Tuning a minibinder against ribosomal protein bS16

The target was bS16, a protein of the bacterial small ribosomal subunit. Its binding site spanned strands, loops and a helix, with nonpolar patches among several arginines.

Target sequence: MVIVRLARGGSKKRPFFNIHVCDSRTRRDGRFIERLGYYNPVAAGQATRLVVDLERLAFWQSNGAQLSDTVARLVKEFKAQPAAEAPAAE

Starting 94-residue minibinder: GEARVNRIANILIAEVKRLAKNGDDNSFKVVPLFFRLAGDDLEYARTIRRLKRKLRRLIRKTDEPLLKKVAKDTLEDFEEIGESYEPALEEANQ

This is the structural model for those sequences.
Amino acid sequence: MVIVRLARGGSKKRPFFNIHVCDSRTRRDGRFIERLGYYNPVAAGQATRLVVDLERLAFWQSNGAQLSDTVARLVKEFKAQPAAEAPAAE
Amino acid sequence: GEARVNRIANILIAEVKRLAKNGDDNSFKVVPLFFRLAGDDLEYARTIRRLKRKLRRLIRKTDEPLLKKVAKDTLEDFEEIGESYEPALEEANQ
Repeated sequence: MVIVRLARGGSKKRPFFNIHVCDSRTRRDGRFIERLGYYNPVAAGQATRLVVDLERLAFWQSNGAQLSDTVARLVKEFKAQPAAEAPAAE
Repeated sequence: GEARVNRIANILIAEVKRLAKNGDDNSFKVVPLFFRLAGDDLEYARTIRRLKRKLRRLIRKTDEPLLKKVAKDTLEDFEEIGESYEPALEEANQ
């Protein structure tokens, strides 16, 4: 089954999560099919905390991929940002 | 140690309660706070385990709908995040 879920990235003291399309049977931090974005829980100042490639997400969902509950909430949060569908304005 | 882990978990539970009291259902605000307080993979793993236990208790005990929702969402977030830190916990228990 194809699932979209968080997978740990970053260093031991710097948390960072990739948003991965993967087979639900593989280890969370193992092989993945495609990276759709990331979530940086310790982003400071103007650093971007959350990025989601909505076009690629829609493609995978239309092909039956399921989102983990956490990724679904992150996607909702990303879409709620004022400029979610446009390139960041200066 | 165990006292620090419990202190961090209690701070996070207080944040969940604060969000609900303020009408804020955005459980993701708890995650950045957690990572600012805990220091390394083992502390992350131990704190997540303690936090999940406290969240399950809070969910069972509360009658407040928004608090229950924020606590449930927080629990789901930390269940997923916590899988990445399970190996550190196994190493420490040897």

All structures and binding outcomes here were computed, and none was measured. Each trial made substitutions in the binder and was compared with the baseline, the best design up to that point.

The first trial was D77N, in binder helix 4, where Asp77 hydrogen-bonded to target Thr70 and formed a salt bridge with target Arg73. Modelling suggested about unchanged binding, so the baseline stayed. Asn77 hydrogen-bonded to both partners, which implied that the charge was dispensable.

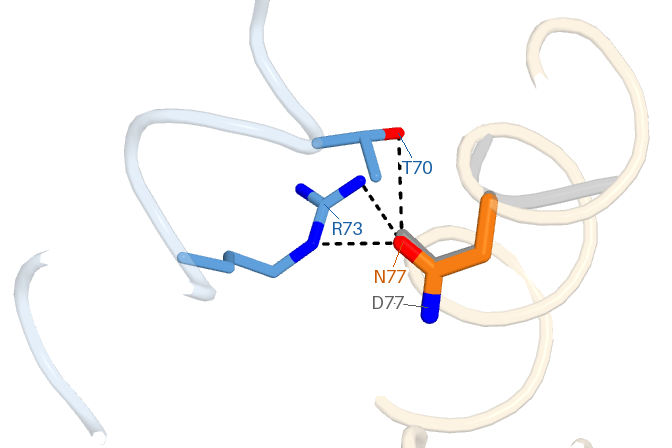
D77N beside target Thr70 and Arg73, with the old side chain gray, the new one orange and target residues blue. In every panel, a dashed line is a polar contact in that particular model; some don't hold up in repeat predictions, and the text doesn't count them.

P32G replaced a proline in binder helix 2 that grazed target Tyr39, Pro41 and Arg49. Predicted binding was far stronger, and this variant became the baseline. Gly32 only brushed target Pro41 and Val42, while binder Arg36 gained packing against Val42 and binder Glu80 lost a hydrogen bond to target Thr70. Removing the ring may have let the helix settle more comfortably.

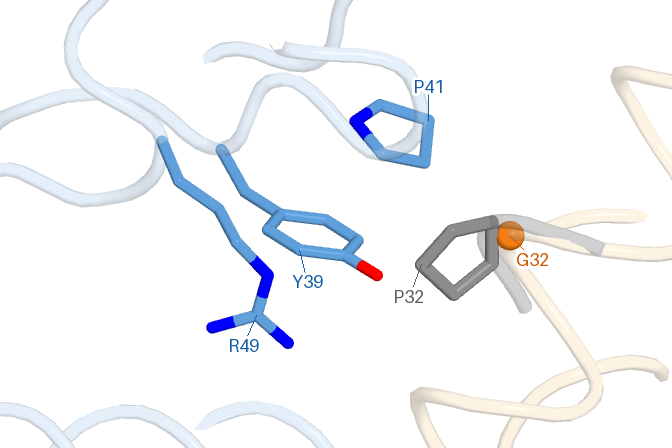
P32G with target Tyr39, Pro41 and Arg49.

Next came F35Y+E76L+E80Q. Phe35, in helix 2, packed against target Pro15, Phe17 and Pro41. In helix 4, Glu76 paired with target Arg73, while Glu80 paired with target Arg28 and hydrogen-bonded to target Ser68 and the Leu6 backbone. Predicted affinity fell sharply, and the variant was dropped. No reliable binding arrangement emerged. Losing both acids beside arginines was a plausible cause, but the added hydroxyl could also have contributed.

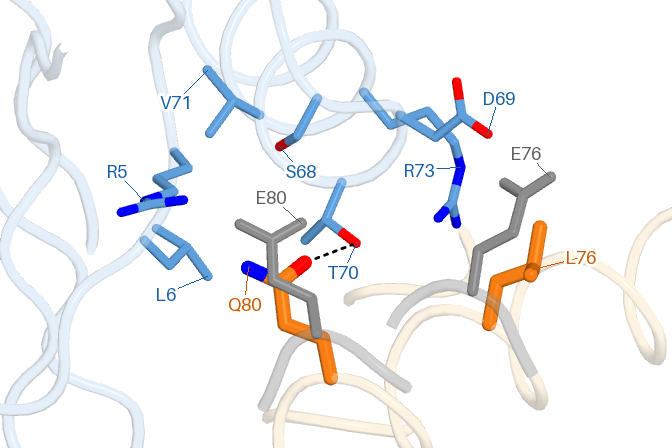
E80Q and E76L with target Leu6, Ser68, Thr70, Arg73 and their neighbours.

E80Y changed only the glutamate linking target Leu6, Arg28 and Ser68. It was predicted to weaken affinity greatly and was set aside. The model could not place the binder with confidence, probably because a bulky, neutral ring could not reproduce the carboxylate's polar network.

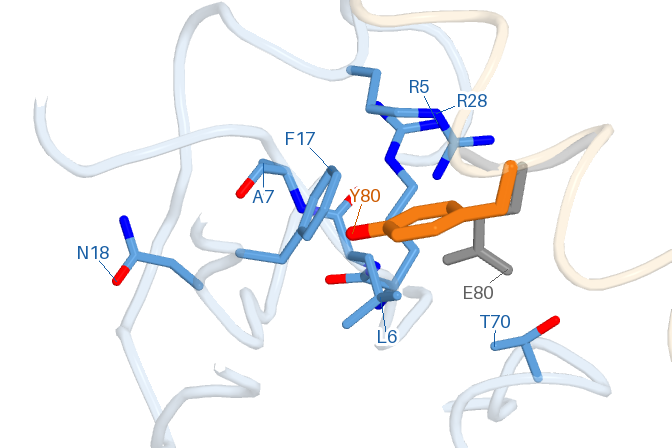
E80Y laid onto the earlier design's pose, near target Arg5, Leu6, Phe17, Arg28 and Thr70.

G32I+E76K+E80M altered the glycine near target Pro41 and the glutamates paired with target Arg73 and Arg28. Modelling suggested much poorer binding, and the baseline stood. The pose was uncertain. Crowding at position 32, a lysine facing an arginine and the lost carboxylate at 80 were all possible causes.

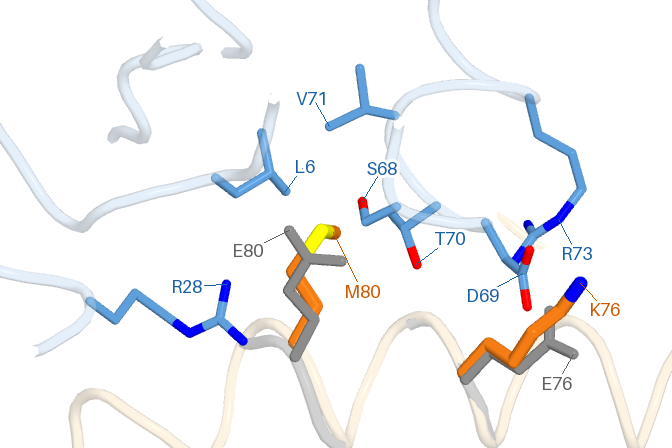
E80M and E76K laid onto the earlier design's pose, near target Leu6, Arg28, Asp69 and Arg73.

G32P+D41P+A45G restored the proline near target Pro41 and changed helix 3, where Asp41 formed a salt bridge with target Arg8 and Ala45 had no lasting contact. Predicted binding was far below the baseline's, so none was kept. The binder's new Pro41 touched target Lys13 in place of the bridge, and binder Arg36 left target Val42. Reversing P32G probably hurt, though proline and glycine could also have unsettled helix 3.

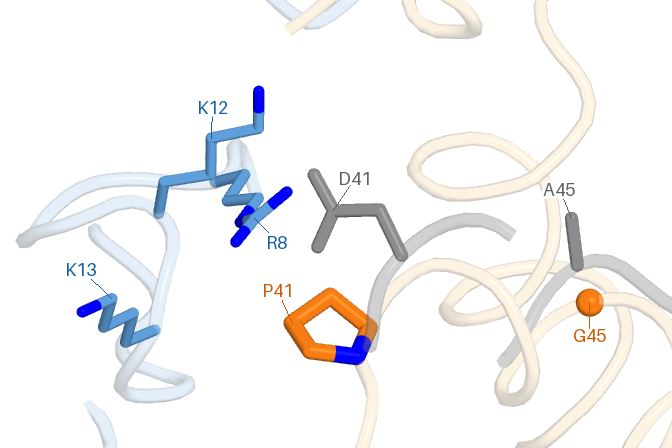
D41P and A45G with target Arg8, Lys12 and Lys13.

G1S+Y44I+D77N changed Gly1, which had no stable target contact, Tyr44 in helix 3, which skimmed target Pro15, and Asp77, beside target Thr70 and Arg73. Predicted affinity rose, and all three entered the baseline. Asn77 hydrogen-bonded to both partners, while Ser1 and Ile44 made no persistent contact. Binder Glu80 regained its bond to Thr70, binder Glu76 packed against Arg73, and binder Ser27 lost a bond to that arginine. D77N alone had looked neutral earlier, and the contacts did not reveal which substitution mattered.

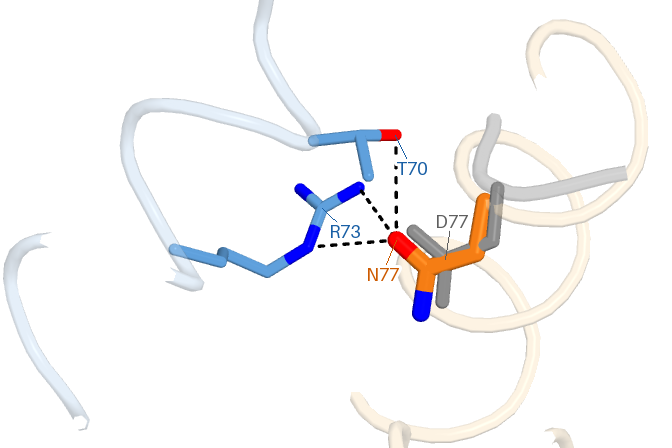
D77N with target Thr70 and Arg73.

F28V shrank a helix 2 residue that lay against target Tyr39, Thr70, Arg73 and Leu74. It was predicted to weaken affinity substantially and was discarded. Val28 still touched Tyr39 and Leu74 but lost the other two, suggesting that the ring's size was needed to span this patch.

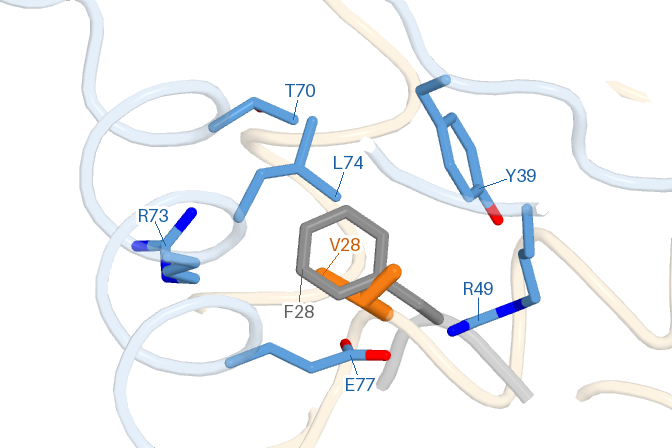
F28V with target Tyr39, Arg49, Thr70, Arg73, Leu74 and Glu77.

G32A+R36E+E80D changed the glycine near target Pro41, the arginine resting on target Val42 and the glutamate reaching target Leu6. Modelling suggested far poorer binding, leaving the baseline in place. Ala32 made only slight contact, Glu36 lost Val42, and Asp80 kept the salt bridge to target Arg28 but lost Leu6. Either loss could have contributed.

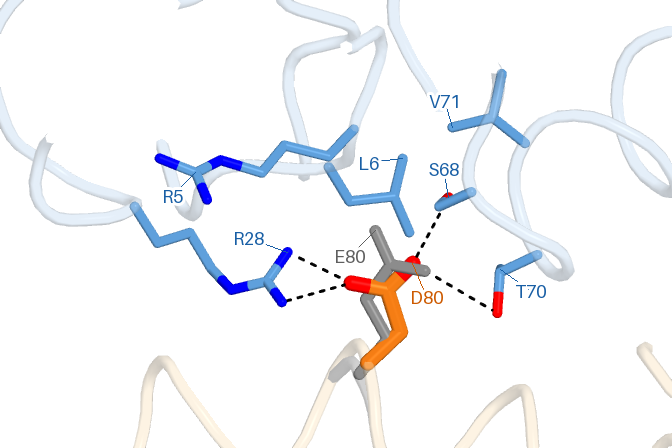
E80D with target Arg5, Leu6, Arg28, Ser68, Thr70 and Val71.

In V31L+D41P+E83K, the original Val31 in helix 2 packed against target Tyr39, while Asp41 and helix 4's Glu83 paired with target Arg8 and Arg28, respectively. Predicted binding was much weaker, and the set was rejected. No dependable pose was found. Removing two acids and adding a lysine probably suited this basic surface poorly, and the effect of Leu31 could not be separated.

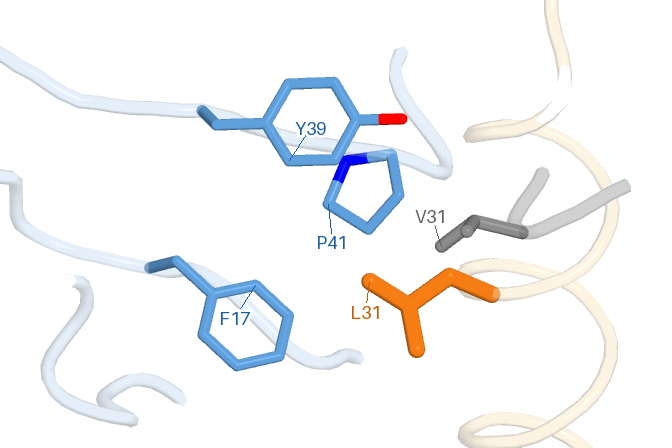
V31L with target Phe17, Tyr39 and Pro41.

E80D was then tried alone, shortening the side chain that contacted target Leu6, Arg28, Ser68 and Thr70. Predicted affinity dropped steeply, so Glu80 stayed. Asp80 kept the salt bridge and the hydrogen bonds to Ser68 and Thr70, but lost the Leu6 backbone bond and the packing against Leu6 and Arg28. Charge alone seemed insufficient without glutamate's reach.

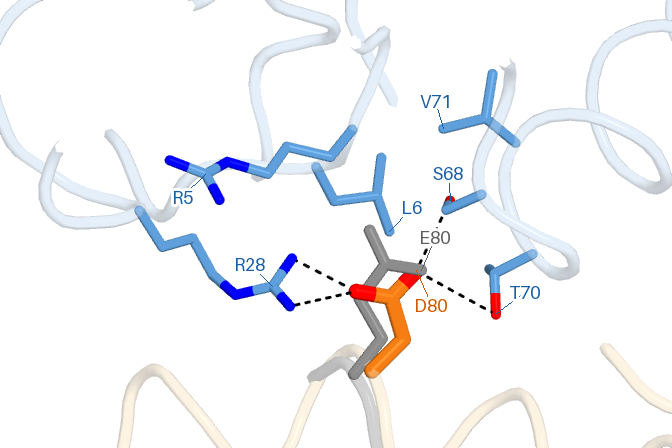
E80D on its own, with target Leu6, Arg28, Ser68, Thr70 and nearby residues.

V31L+D73E+E80I changed the valine on target Tyr39, the helix 4 aspartate paired with target Arg73, and the glutamate bonded to the target Leu6 backbone. The set was predicted to weaken affinity severely and was not kept. The binder's placement was unresolved. Isoleucine's inability to make Glu80's polar bonds may have been enough to explain this.

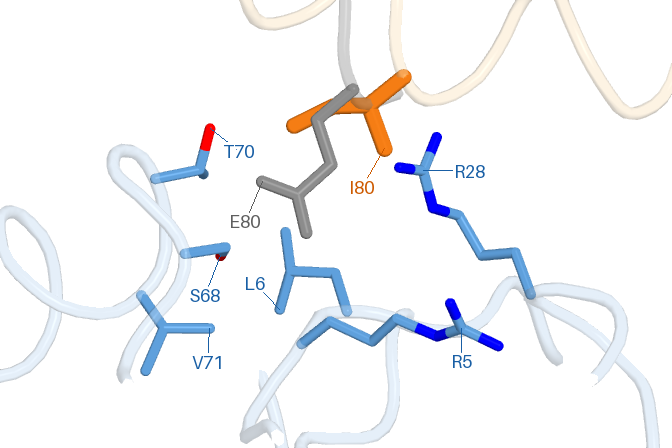
E80I with target Arg5, Leu6, Arg28, Ser68, Thr70 and Val71.

G32L added a side chain where glycine lightly touched target Tyr39, Pro41 and Val42. Modelling suggested much poorer binding, and Gly32 remained. No convincing complex formed. Together with the proline, alanine and isoleucine variants, this implied that sparse contact here reflected close approach with little room to spare.

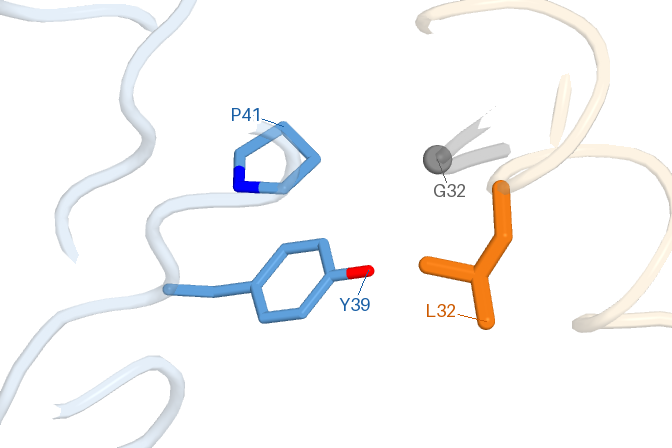
G32L with target Tyr39 and Pro41.

F28W+E83Q+S84D changed the ring on target Tyr39 and Leu74, the acid paired with target Arg28, and Ser84 in helix 4, which touched target Arg8 and hydrogen-bonded to target Asp29. Predicted binding was far weaker, and the baseline held. The model gave no trustworthy pose. An oversized ring, a lost salt bridge or repulsion from Asp29 could each have been responsible.

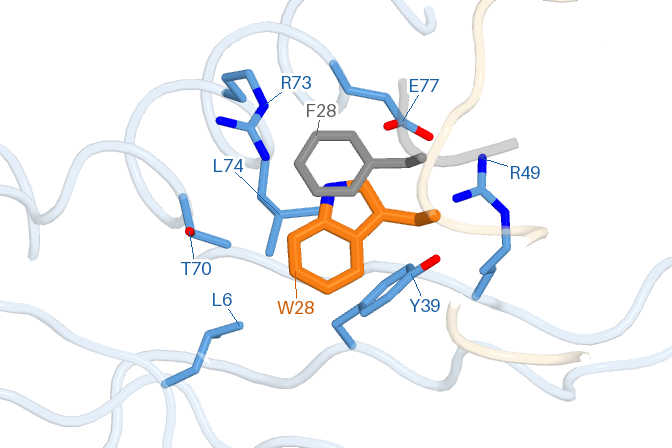
F28W with target Tyr39, Thr70, Arg73, Leu74 and surrounding residues.

F28E+F35Y+E76Q altered the phenylalanines lying on target Tyr39 and Phe17, respectively, and a glutamate paired with target Arg73. Predicted affinity fell a long way, and the variant was abandoned. Its binding arrangement was unclear. Placing a charge on a largely nonpolar patch at position 28 was a likely contributor, though it was not isolated.

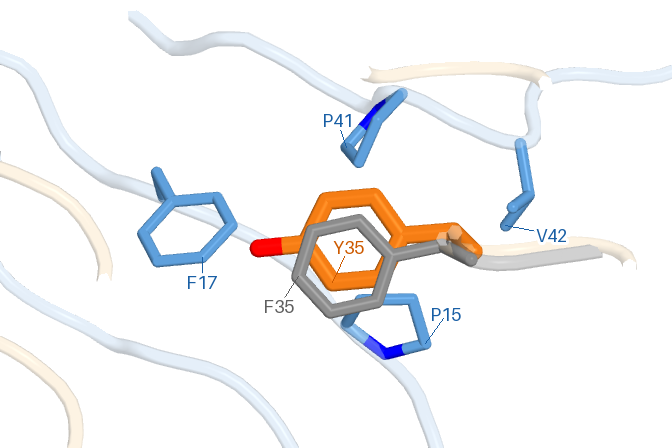
F35Y laid onto the earlier design's pose, with target Pro15, Phe17, Pro41 and Val42.

D73E+E76D+Y85F changed two acids bridging to target Arg73 and a helix 4 tyrosine packed against target Arg8 and Phe17. The set was predicted to weaken affinity and was not adopted. Glu73 lost the salt bridge and backbone hydrogen bond to Arg73, while Asp76 kept its bridge but lost its packing and a bond to target Thr70. Phe85 added contact with target Pro15. The acids' lengths seemed to matter even with charge preserved.

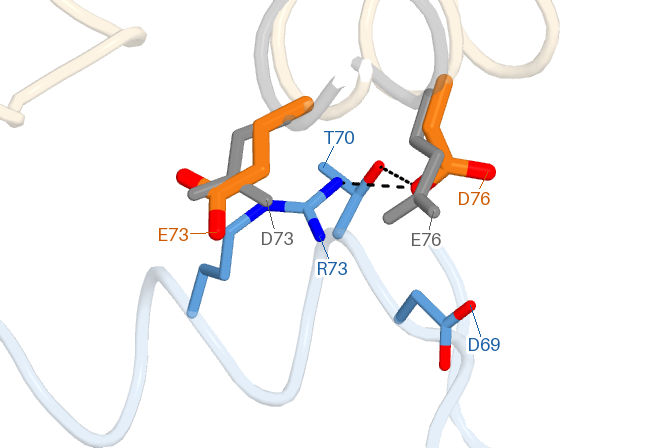
E76D and D73E with target Asp69, Thr70 and Arg73.

S27T+E83Y+Y85A changed a helix 2 serine grazing target Arg73, the glutamate paired with target Arg28, and the tyrosine on target Arg8 and Phe17. Modelling suggested far poorer binding, so the baseline was retained. No credible pose resulted, perhaps because a salt bridge and aromatic packing were removed together.

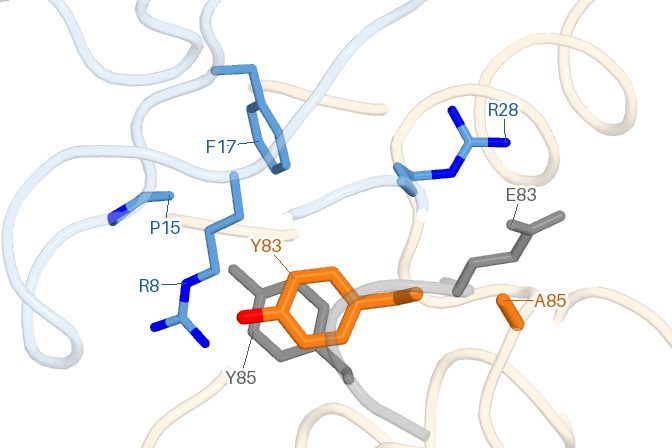
E83Y and Y85A laid onto the earlier design's pose, with target Arg8, Pro15, Phe17 and Arg28.

The best design overall carried G1S+P32G+Y44I+D77N. It had a confidently modelled interface and was predicted to bind far better than the starting design.

Final sequence: SEARVNRIANILIAEVKRLAKNGDDNSFKVVGLFFRLAGDDLEIARTIRRLKRKLRRLIRKTDEPLLKKVAKDTLENFEEIGESYEPALEEANQ

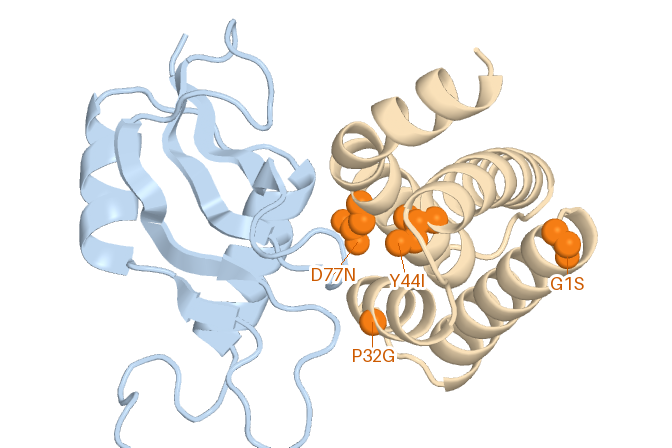
The whole final complex, with the target pale blue, the binder pale orange and side chains that differ from the start as orange spheres.

For this target, the predictions favored glycine at binder position 32, a ring as large as phenylalanine at 28 against target Tyr39 and Leu74, and glutamate at 80, long enough to reach the target Leu6 backbone while pairing with target Arg28. Single substitutions supported these choices. Position 77 accepted either aspartate or asparagine as a hydrogen-bonding partner for target Thr70.

Other preferences rested on contacts and combined substitutions, so they were less certain. Binder Val31, Phe35, Ile81 and Tyr85 covered the nonpolar surface around target Tyr39 and Phe17. Acids met the target's arginines: Asp41 at Arg8, Asp73 and Glu76 at Arg73, and Glu83 at Arg28. The predictions favored keeping these, and avoiding bulk at 32, a small side chain at 28, a shorter or uncharged one at 80, and positive charges facing the arginines.